# Reading the interface between a nanobody and a phosphatase-like domain

The starting design is a 112-residue nanobody directed at a beta-lactamase hydrolase-like protein with a phosphatase-like domain, from Gammaproteobacteria.

Target: MSLSIPNLLFVEPNHYAGGYVSPEALEQVKAAGITHVIDMLPDNEHGGFDEAGLAGELGLFYAHLPILGGHDLSRDNAEALDRLLAEAGDSKVLVHCMSGNRVGALFALRAHWVQGLPAVEALQVGRRYGLTKLEPLVIQLIGL

Starting nanobody: EVQLVESGGGLVQAGGSLRLSCVASGITFGLNTMAWYRQPPGNERDWVATIVGSFIYYADSVKGRFTVSRDNAKNTLYLQMNSLEPEDTATYYCWDPDYRIWGQGTLVTVSS

A model of the two together, with the target as the first chain:
């Protein structure tokens, strides 16, 4: 099964992390058996595409958790991500932004601030979920 | 710090071509994720194109006429604009959505 999502990663057992989701990609997401989408794009980064609307038409569970920049890399948003993942349970979940980078960053913060992992391990969780450009900021936020 | 500087704008007759450049500094991971926007006089900024890794997405109004490319060795993003129309007149900006940094813009004027 091929998903046309840039920088797509699978993190067992049931998480997909990636970049931009086009209308065609969202239909592929449905066809692949992914049931939950967590969209981290601010409203103006969708290129005029109504992702929430199409997700609803496809019967996907959709949540919008916009992450603009460093101030949105917060404990509140890490906790919100944790709640959304808990609500999805064992269902297949796609979490995406533009490049996957903000996804990886927030997963690192969730791992450290919410799940209680040591900072070094939490950073590696972030890398598994796509953390690249934002790594220096995450290092600063988790005290490394 | 990350900085983006656009260049290559100017005056061109309808039907002509221009190539815009966006040079980035302070970038560690290259230009993997970048976008072009434009702001016509008196209007809001409109999305033109986005590149994420090997994926490139275009607005319907420029599809087939504009091509995005990049040269990571030179930290430069390009916008090749062909078959220019007066409606393409705008200030063109490059954008890094991860660092949330805009360039200062380069003006393109297409005369009939």
């Amino acid at each position: 099964m091929s998903l046309s999502i840039p920088n797509l990663l699978f993190v067992e057992p049931n998480h997909y992390a990636g970049g931009y989701v086009s209308p065609e990609a969202l239909e592929q997401v449905k066809a692949a058996g992914i049931t939950h989408v967590i969209d981290m794009l601010p409203d103006n980064e969708h290129g005029g595409f109504d992702e929430a609307g199409l997700a609803g038409e496809l019967g996907l569970f959709y949540a919008h958790l916009p992450i603009l920049g460093g101030h949105d890399l917060s404990r509140d948003n890490a906790e919100a991500l944790d709640r959304l993942l808990a609500e999805a349970g064992d269902s297949k979940v796609l979490v995406h932004c533009m490049s996957g980078n903000r996804v990886g960053a927030l997963f690192a913060l969730r791992a450290h601030w919410v799940q209680g992992l040591p900072a070094v391990e939490a950073l590696q969780v972030g890398r598994r979920y796509g953390l690249t450009k934002l790594e220096p900021l995450v290092i600063q936020l988790i005290g490394l | 710090e990350v900085q983006l500087v656009e260049s290559g704008g100017g005056l061109v007759q309808a039907g002509g071509s221009l190539r815009l450049s966006c040079v980035a500094s302070g970038i560690t991971f290259g230009l993997n994720t970048m976008a072009w926007y434009r702001q016509p006089p008196g209007n809001e900024r409109d999305w033109v194109a986005t590149i994420v890794g090997s994926f490139i997405y275009y607005a319907d109004s420029v599809k087939g006429r504009f091509t995005v490319s990049r040269d990571n060795a030179k930290n430069t993003l390009y916008l090749q604009m062909n078959s220019l129309e007066p409606e393409d007149t705008a200030t063109y900006y490059c954008w890094d959505p991860d660092y949330r940094i805009w360039g200062q813009g380069t003006l393109v004027t297409v005369s009939s």

All structures and binding outcomes here are computed, not measured. Residues are numbered sequentially along each chain, without an antibody numbering scheme.

The nanobody sits mostly on target loops. In CDR3, its D96 and D98 form salt bridges with target K133, Y99 leans on that lysine, P97 touches target M98, and R100 pairs with target E45. In CDR2, its V52 meets target P6 and M98, F55 covers target S4, I5 and P6, and Y57 meets target Y20 and S22. CDR1 and the framework add further packing.

Each mutant is compared with the parent sequence, the best design up to that point.

## Mutant 1

The short version for Y to F at position 99: likely better binding. This CDR3 ring keeps its contact with target K133 and adds target L134. Removing the hydroxyl plausibly suits it to the nonpolar leucine. The mutant becomes the parent sequence.

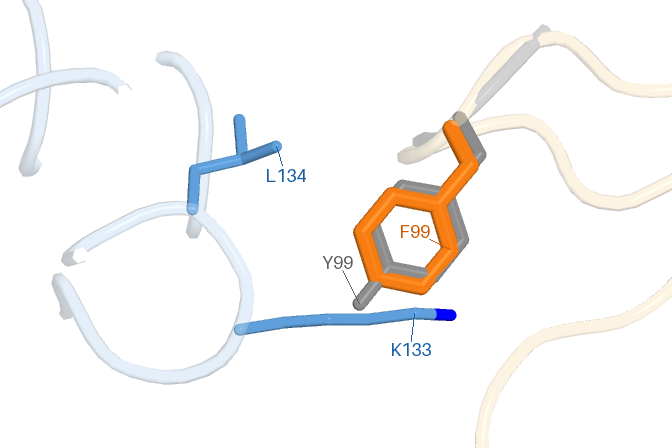
Y to F at position 99, with the old side chain gray, the new one orange, and target K133 and L134 blue. In every panel, a dashed line is a polar contact in that particular model; the discussion ignores those that don't recur across predictions.

## Mutant 2

With G to N at position 30, V to I at 52 and F to Y at 55, affinity will probably stay put. I52 adds target Y20, Y55 keeps the old ring's partners, and N30 grazes target K133. Binder F29 loses target T132 and K133, so gains and losses may cancel. The parent sequence stays.

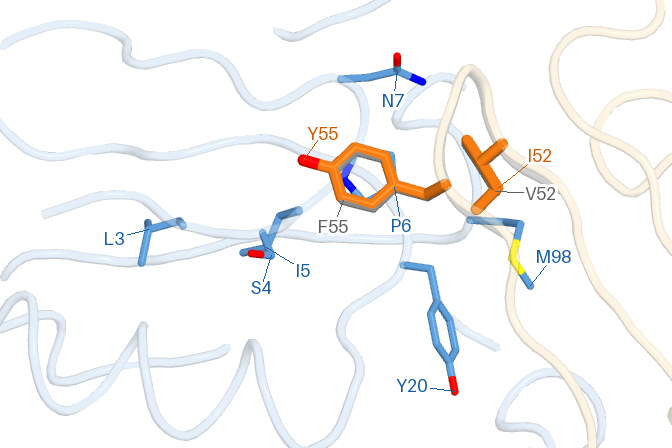
F to Y at 55 and V to I at 52, near target S4, I5, P6, Y20 and M98.

## Mutant 3

Once F to L at position 55, F to N at 99 and R to H at 100 are made, the binder is predicted to grip far more loosely. No reliable binding arrangement emerges. Two aromatic rings and a salt-bridging arginine go together, so blame cannot be assigned.

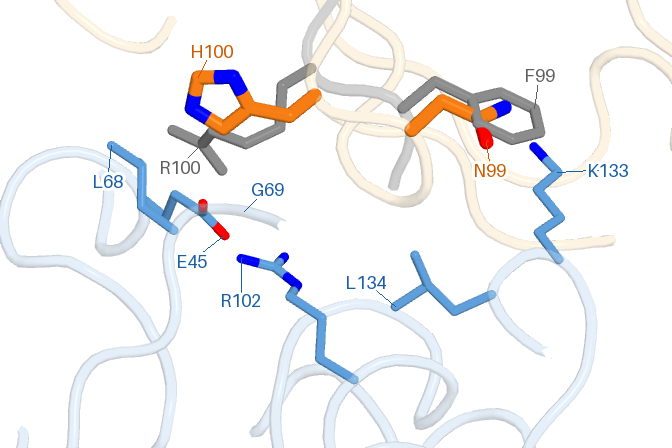
R to H at 100 and F to N at 99, near target E45, L68, K133 and L134.

## Mutant 4

Under R to M at position 100, interaction is expected to be disfavoured. Arginine pairs with target E45, lies against target L68 and hydrogen-bonds to its backbone, though it sits near the like-charged target R102. Methionine trades this for packing on target G69, R102 and L134, while binder Y57 loses target S22. The bulky nonpolar chain may unsettle the fit.

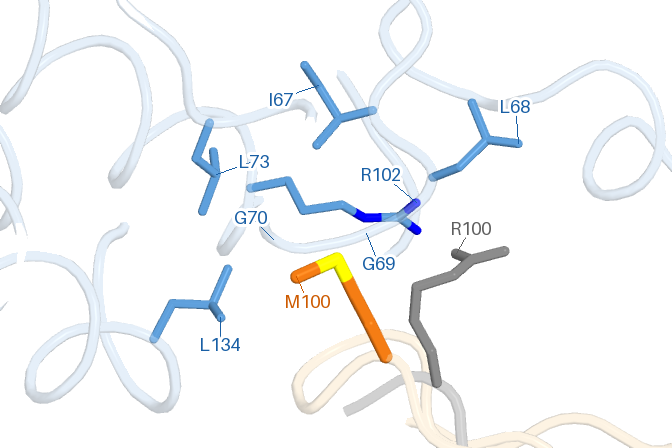
R to M at 100, near target L68, G69, R102 and L134.

## Mutant 5

The short version for F to I at position 55, Y to T at 57 and F to I at 99: likely much worse binding. The complex cannot be placed with confidence. Smaller, branched side chains may fail to replace three flat rings.

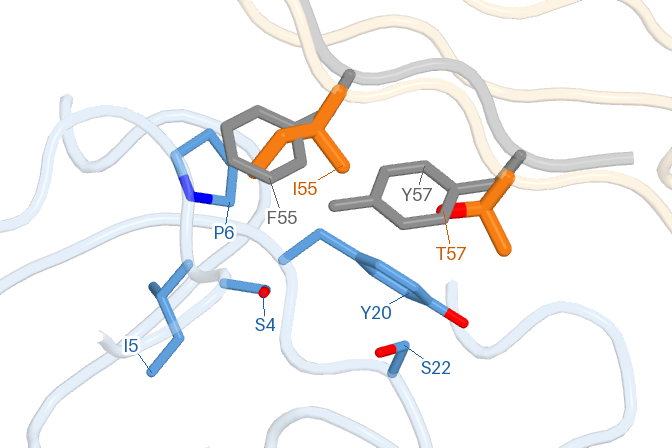
F to I at 55 and Y to T at 57, near target S4, I5, P6, Y20 and S22.

## Mutant 6

With F to M at position 55, Y to M at 57 and F to I at 99, affinity will probably fall sharply. M55 retains only target P6, M57 only target Y20, and I99 just brushes target K133 and L134. Nonpolar character alone seems insufficient across these positions together.

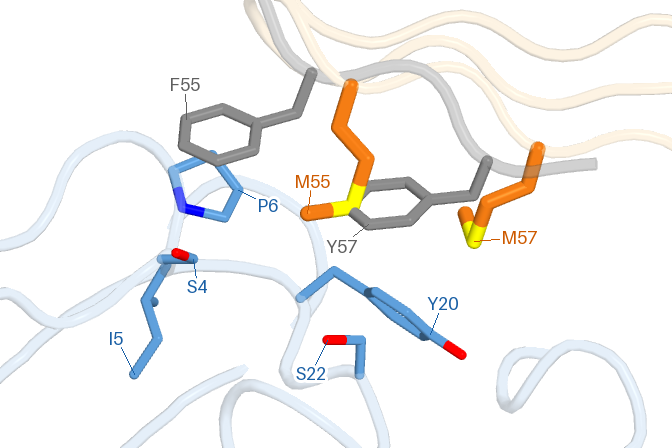
F to M at 55 and Y to M at 57, near target S4, I5, P6, Y20 and S22.

## Mutant 7

Once F to Y at position 29, F to Y at 55 and D to G at 98 are made, the modelled grip is far looser. The binder finds no dependable position. Glycine cannot supply D98's salt bridge to target K133 or side-chain hydrogen bond to target S99, making it a suspect, though not an isolated one.

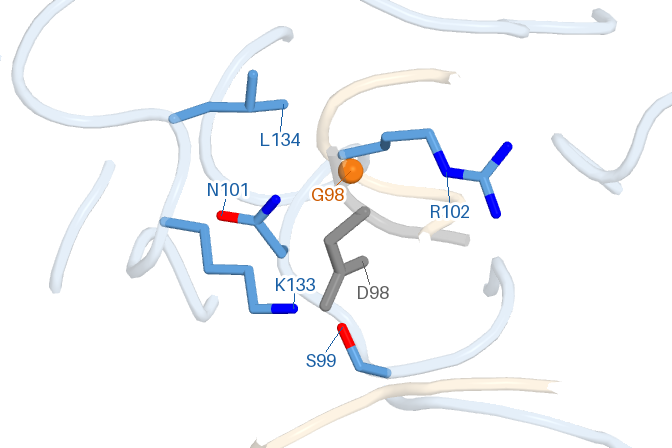
D to G at 98, near target S99, N101 and K133.

## Mutant 8

Under R to L at position 100, interaction is predicted to be disfavoured. Like methionine, leucine gives up target E45 and L68 for G69, R102 and L134, and binder Y57 again loses target S22. The repetition suggests that nonpolar bulk here shifts the binder unhelpfully.

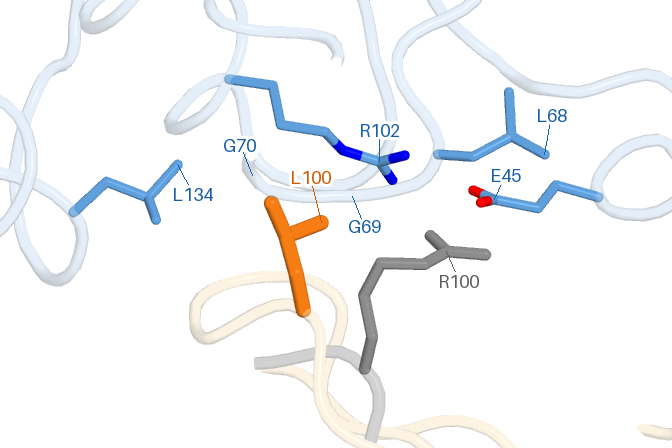
R to L at 100, near target E45, L68, G69, R102 and L134.

## Mutant 9

The short version for F to K at position 55: likely much worse binding. A flexible, charged chain replaces the ring covering target S4, I5 and P6, and no trustworthy arrangement results. This particular parent sequence appears to rely on that packing.

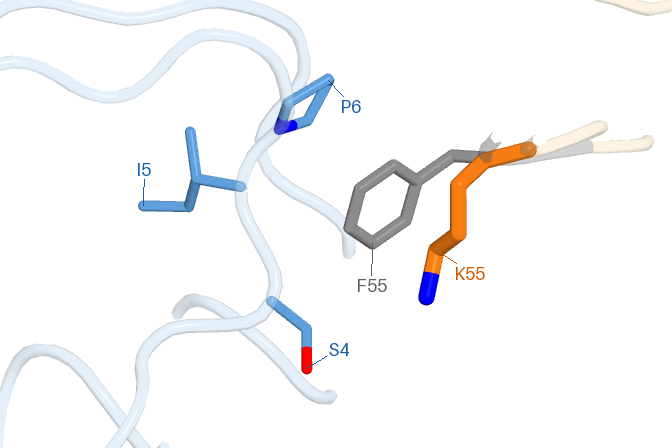
F to K at 55, near target S4, I5 and P6.

## Mutant 10

With Y to M at position 57, D to Y at 96 and R to L at 100, affinity will probably drop steeply. The binder's placement is uncertain. The leucine is already unfavourable alone, and losing D96's salt bridge to target K133 may add to the cost.

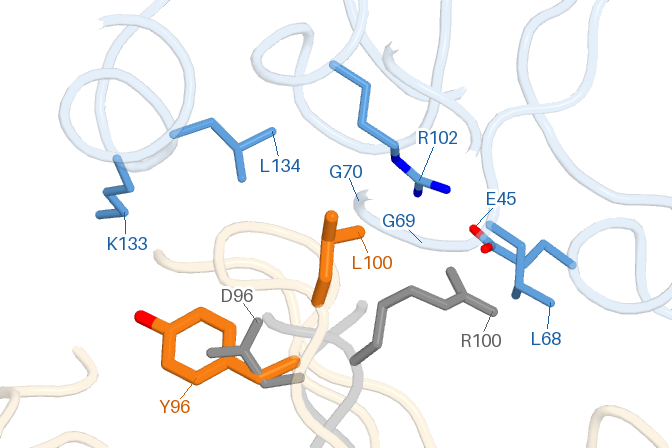
R to L at 100 and D to Y at 96, near target E45, L68 and K133.

## Mutant 11

Once G to N at position 30, L to I at 31 and V to I at 52 are made, the binder is expected to grip more tightly. Position 30 in CDR1, previously without a steady partner, gains a backbone hydrogen bond with target K133. I52 keeps target P6 and M98, while position 31 stays out of steady contact. Mutant 2 shares two of these substitutions without a gain, so credit belongs to the combination. All three enter the parent sequence.

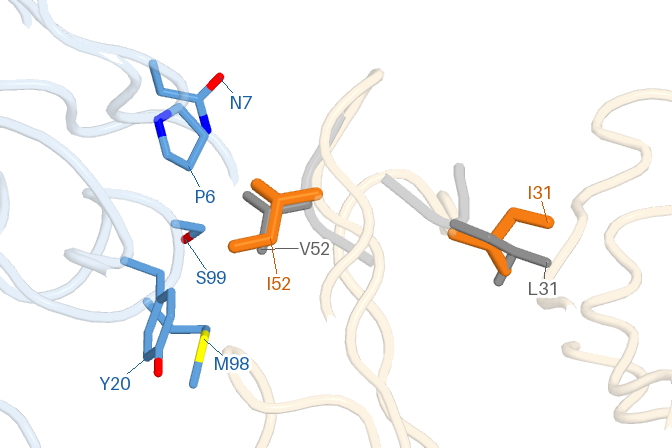
V to I at 52 and L to I at 31, with target P6, Y20 and M98.

## Mutant 12

Under N to S at position 30, I to Q at 52 and D to Q at 98, interaction is predicted to be strongly disfavoured. No convincing complex emerges. Glutamine puts a polar group by nonpolar target P6 and M98 and removes a charge facing target K133; either could matter.

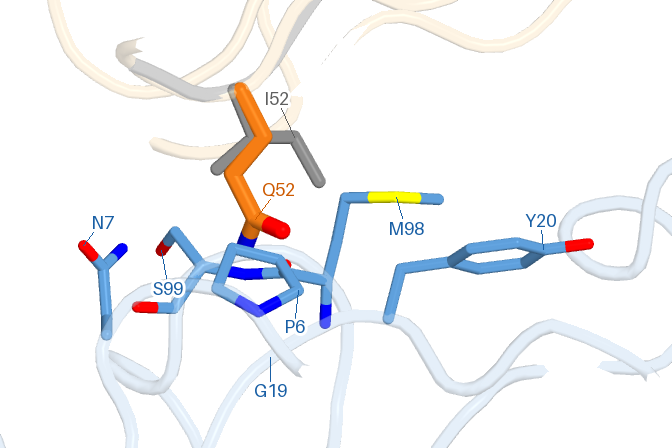
I to Q at 52, laid onto the earlier design's pose, near target P6, Y20 and M98.

## Mutant 13

The short version for T to R at position 50, I to Q at 52 and R to H at 100: likely much worse binding. R50 presses on target M98, which threonine only grazes. Q52 hydrogen-bonds to that residue's backbone but loses target P6, H100 keeps only packing on target L68, and binder F55 loses target S4 and I5. Polar additions may disrupt CDR2's nonpolar fit.

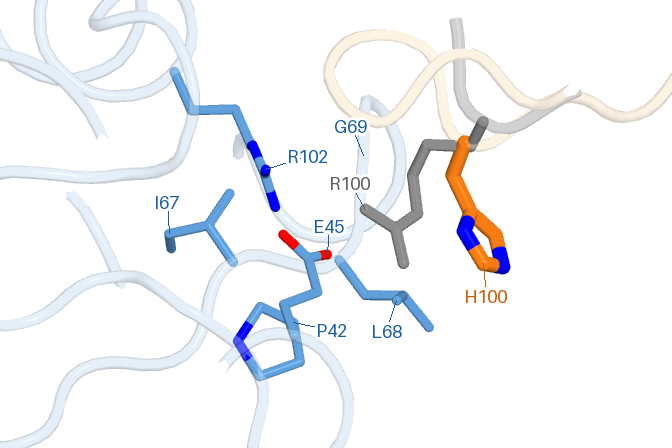
R to H at 100, near target E45, L68 and R102.

## Mutant 14

With D to Q at position 96, affinity will probably fall a long way. The binding arrangement becomes unreliable. Glutamine can hydrogen-bond but cannot form aspartate's salt bridge with target K133, so this lone substitution suggests that the charge matters.

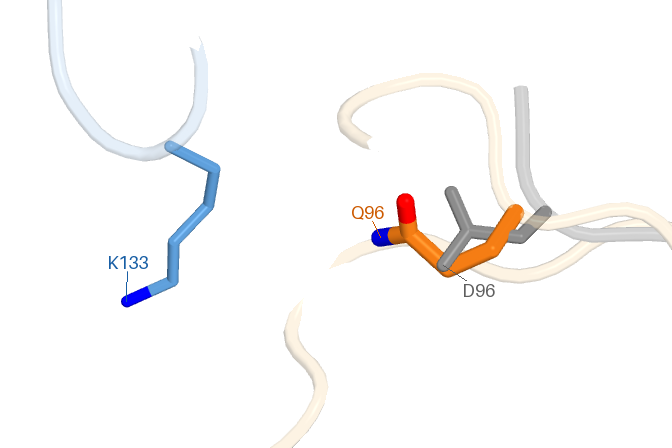
D to Q at 96, near target K133.

## Mutant 15

Once R to S at position 100 is made, the modelled grip is tighter. Serine gives up the salt bridge to target E45 and the hydrogen bond to L68, yet still touches L68. It plausibly relieves repulsion from target R102 without the bulk of methionine or leucine. S100 joins the parent sequence.

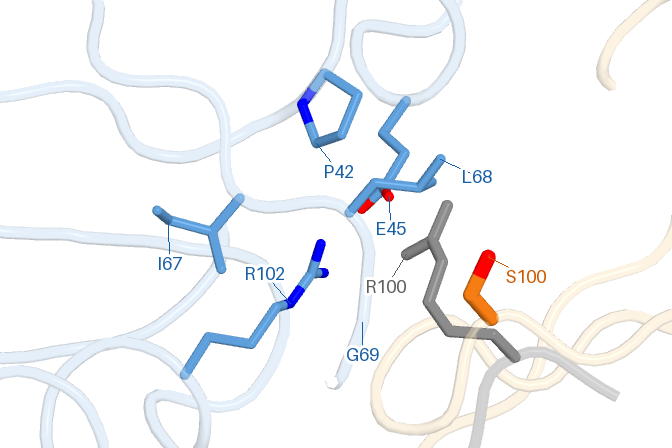
R to S at 100, near target E45, L68 and R102.

## Mutant 16

Under F to E at position 29, D to L at 98 and S to F at 100, interaction is expected to be heavily disfavoured. E29 only skims target K133. L98 gains target N101 but loses the K133 salt bridge and the hydrogen bond to target S99. F100 leaves target L68 for G69, R102 and L134, echoing methionine and leucine. Each could contribute.

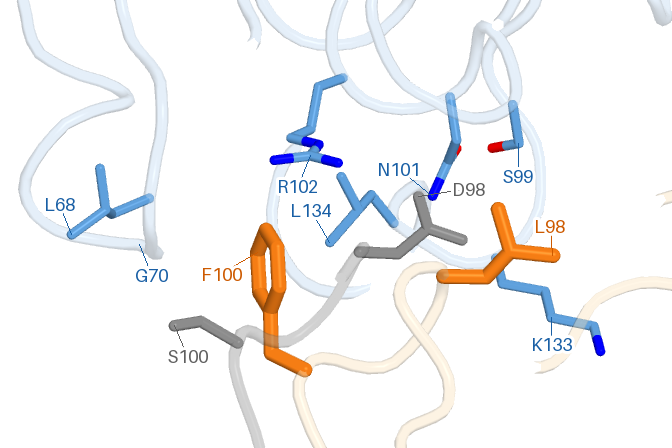
D to L at 98 and S to F at 100, near target L68, S99, N101, R102 and K133.

## Mutant 17

The short version for F to K at position 55: likely no change. Lysine makes no steady contact, while binder S100 gains a hydrogen bond to the backbone of target G69. The same substitution is very costly in mutant 9, so the intervening changes may have reduced reliance on the ring. The parent sequence keeps F55.

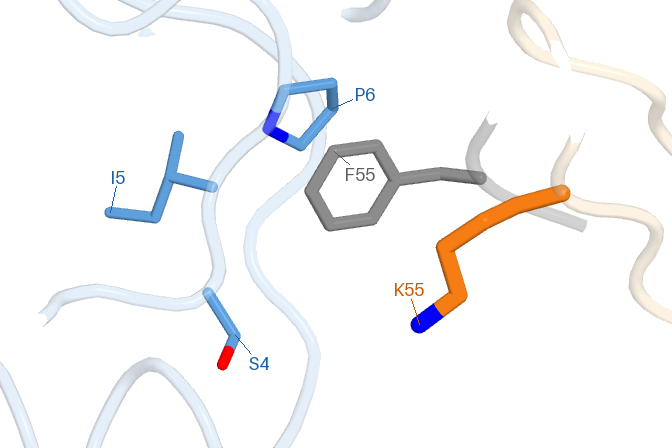
F to K at 55, beside target S4, I5 and P6.

## Mutant 18

With P to I at position 97, affinity will probably decrease greatly. Isoleucine still touches target M98, though binder S100 loses target L68. The contacts hardly explain so large a loss; proline's rigidity may hold CDR3 in shape.

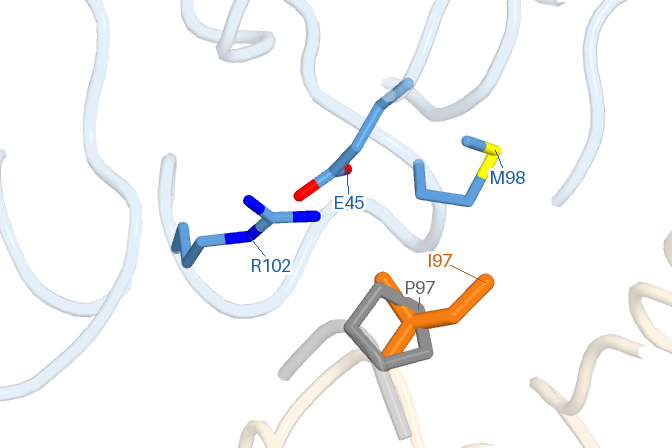
P to I at 97, near target E45, M98 and R102.

## What this target wants

The best design is mutant 15, carrying N30, I31, I52, F99 and S100. It has a confidently modelled interface and is predicted to bind far better than the start.

Final nanobody: EVQLVESGGGLVQAGGSLRLSCVASGITFNINTMAWYRQPPGNERDWVATIIGSFIYYADSVKGRFTVSRDNAKNTLYLQMNSLEPEDTATYYCWDPDFSIWGQGTLVTVSS

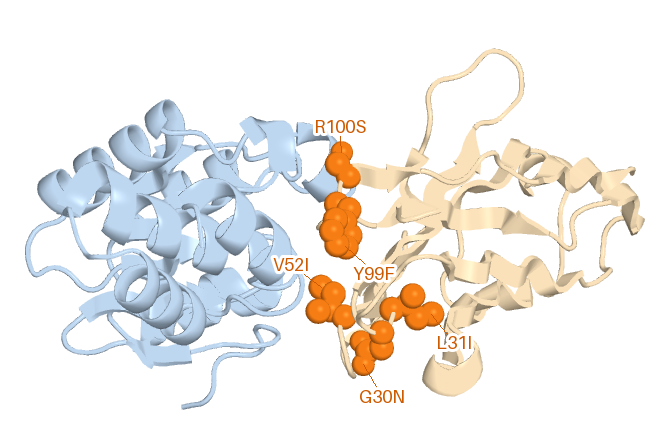
The final complex, with the target pale blue, the binder pale orange, and side chains differing from the start as orange spheres.

The predictions favour a CDR3 built around target K133 and L134: aspartate at binder position 96, proline at 97, phenylalanine at 99 and, on evidence from combined substitutions only, aspartate at 98. At 100 they prefer a small, neutral serine against target L68, even at the price of a salt bridge.

In CDR2 they favour nonpolar packing from position 52 on target P6 and M98, and aromatic rings at 55 and 57, although the need for F55 depends on the remaining sequence and Y57 is never changed alone. N30, I31 and I52 are supported as a set.

They argue against neutralizing the acids facing target K133, replacing P97, putting nonpolar bulk at 100, or removing several interface rings at once.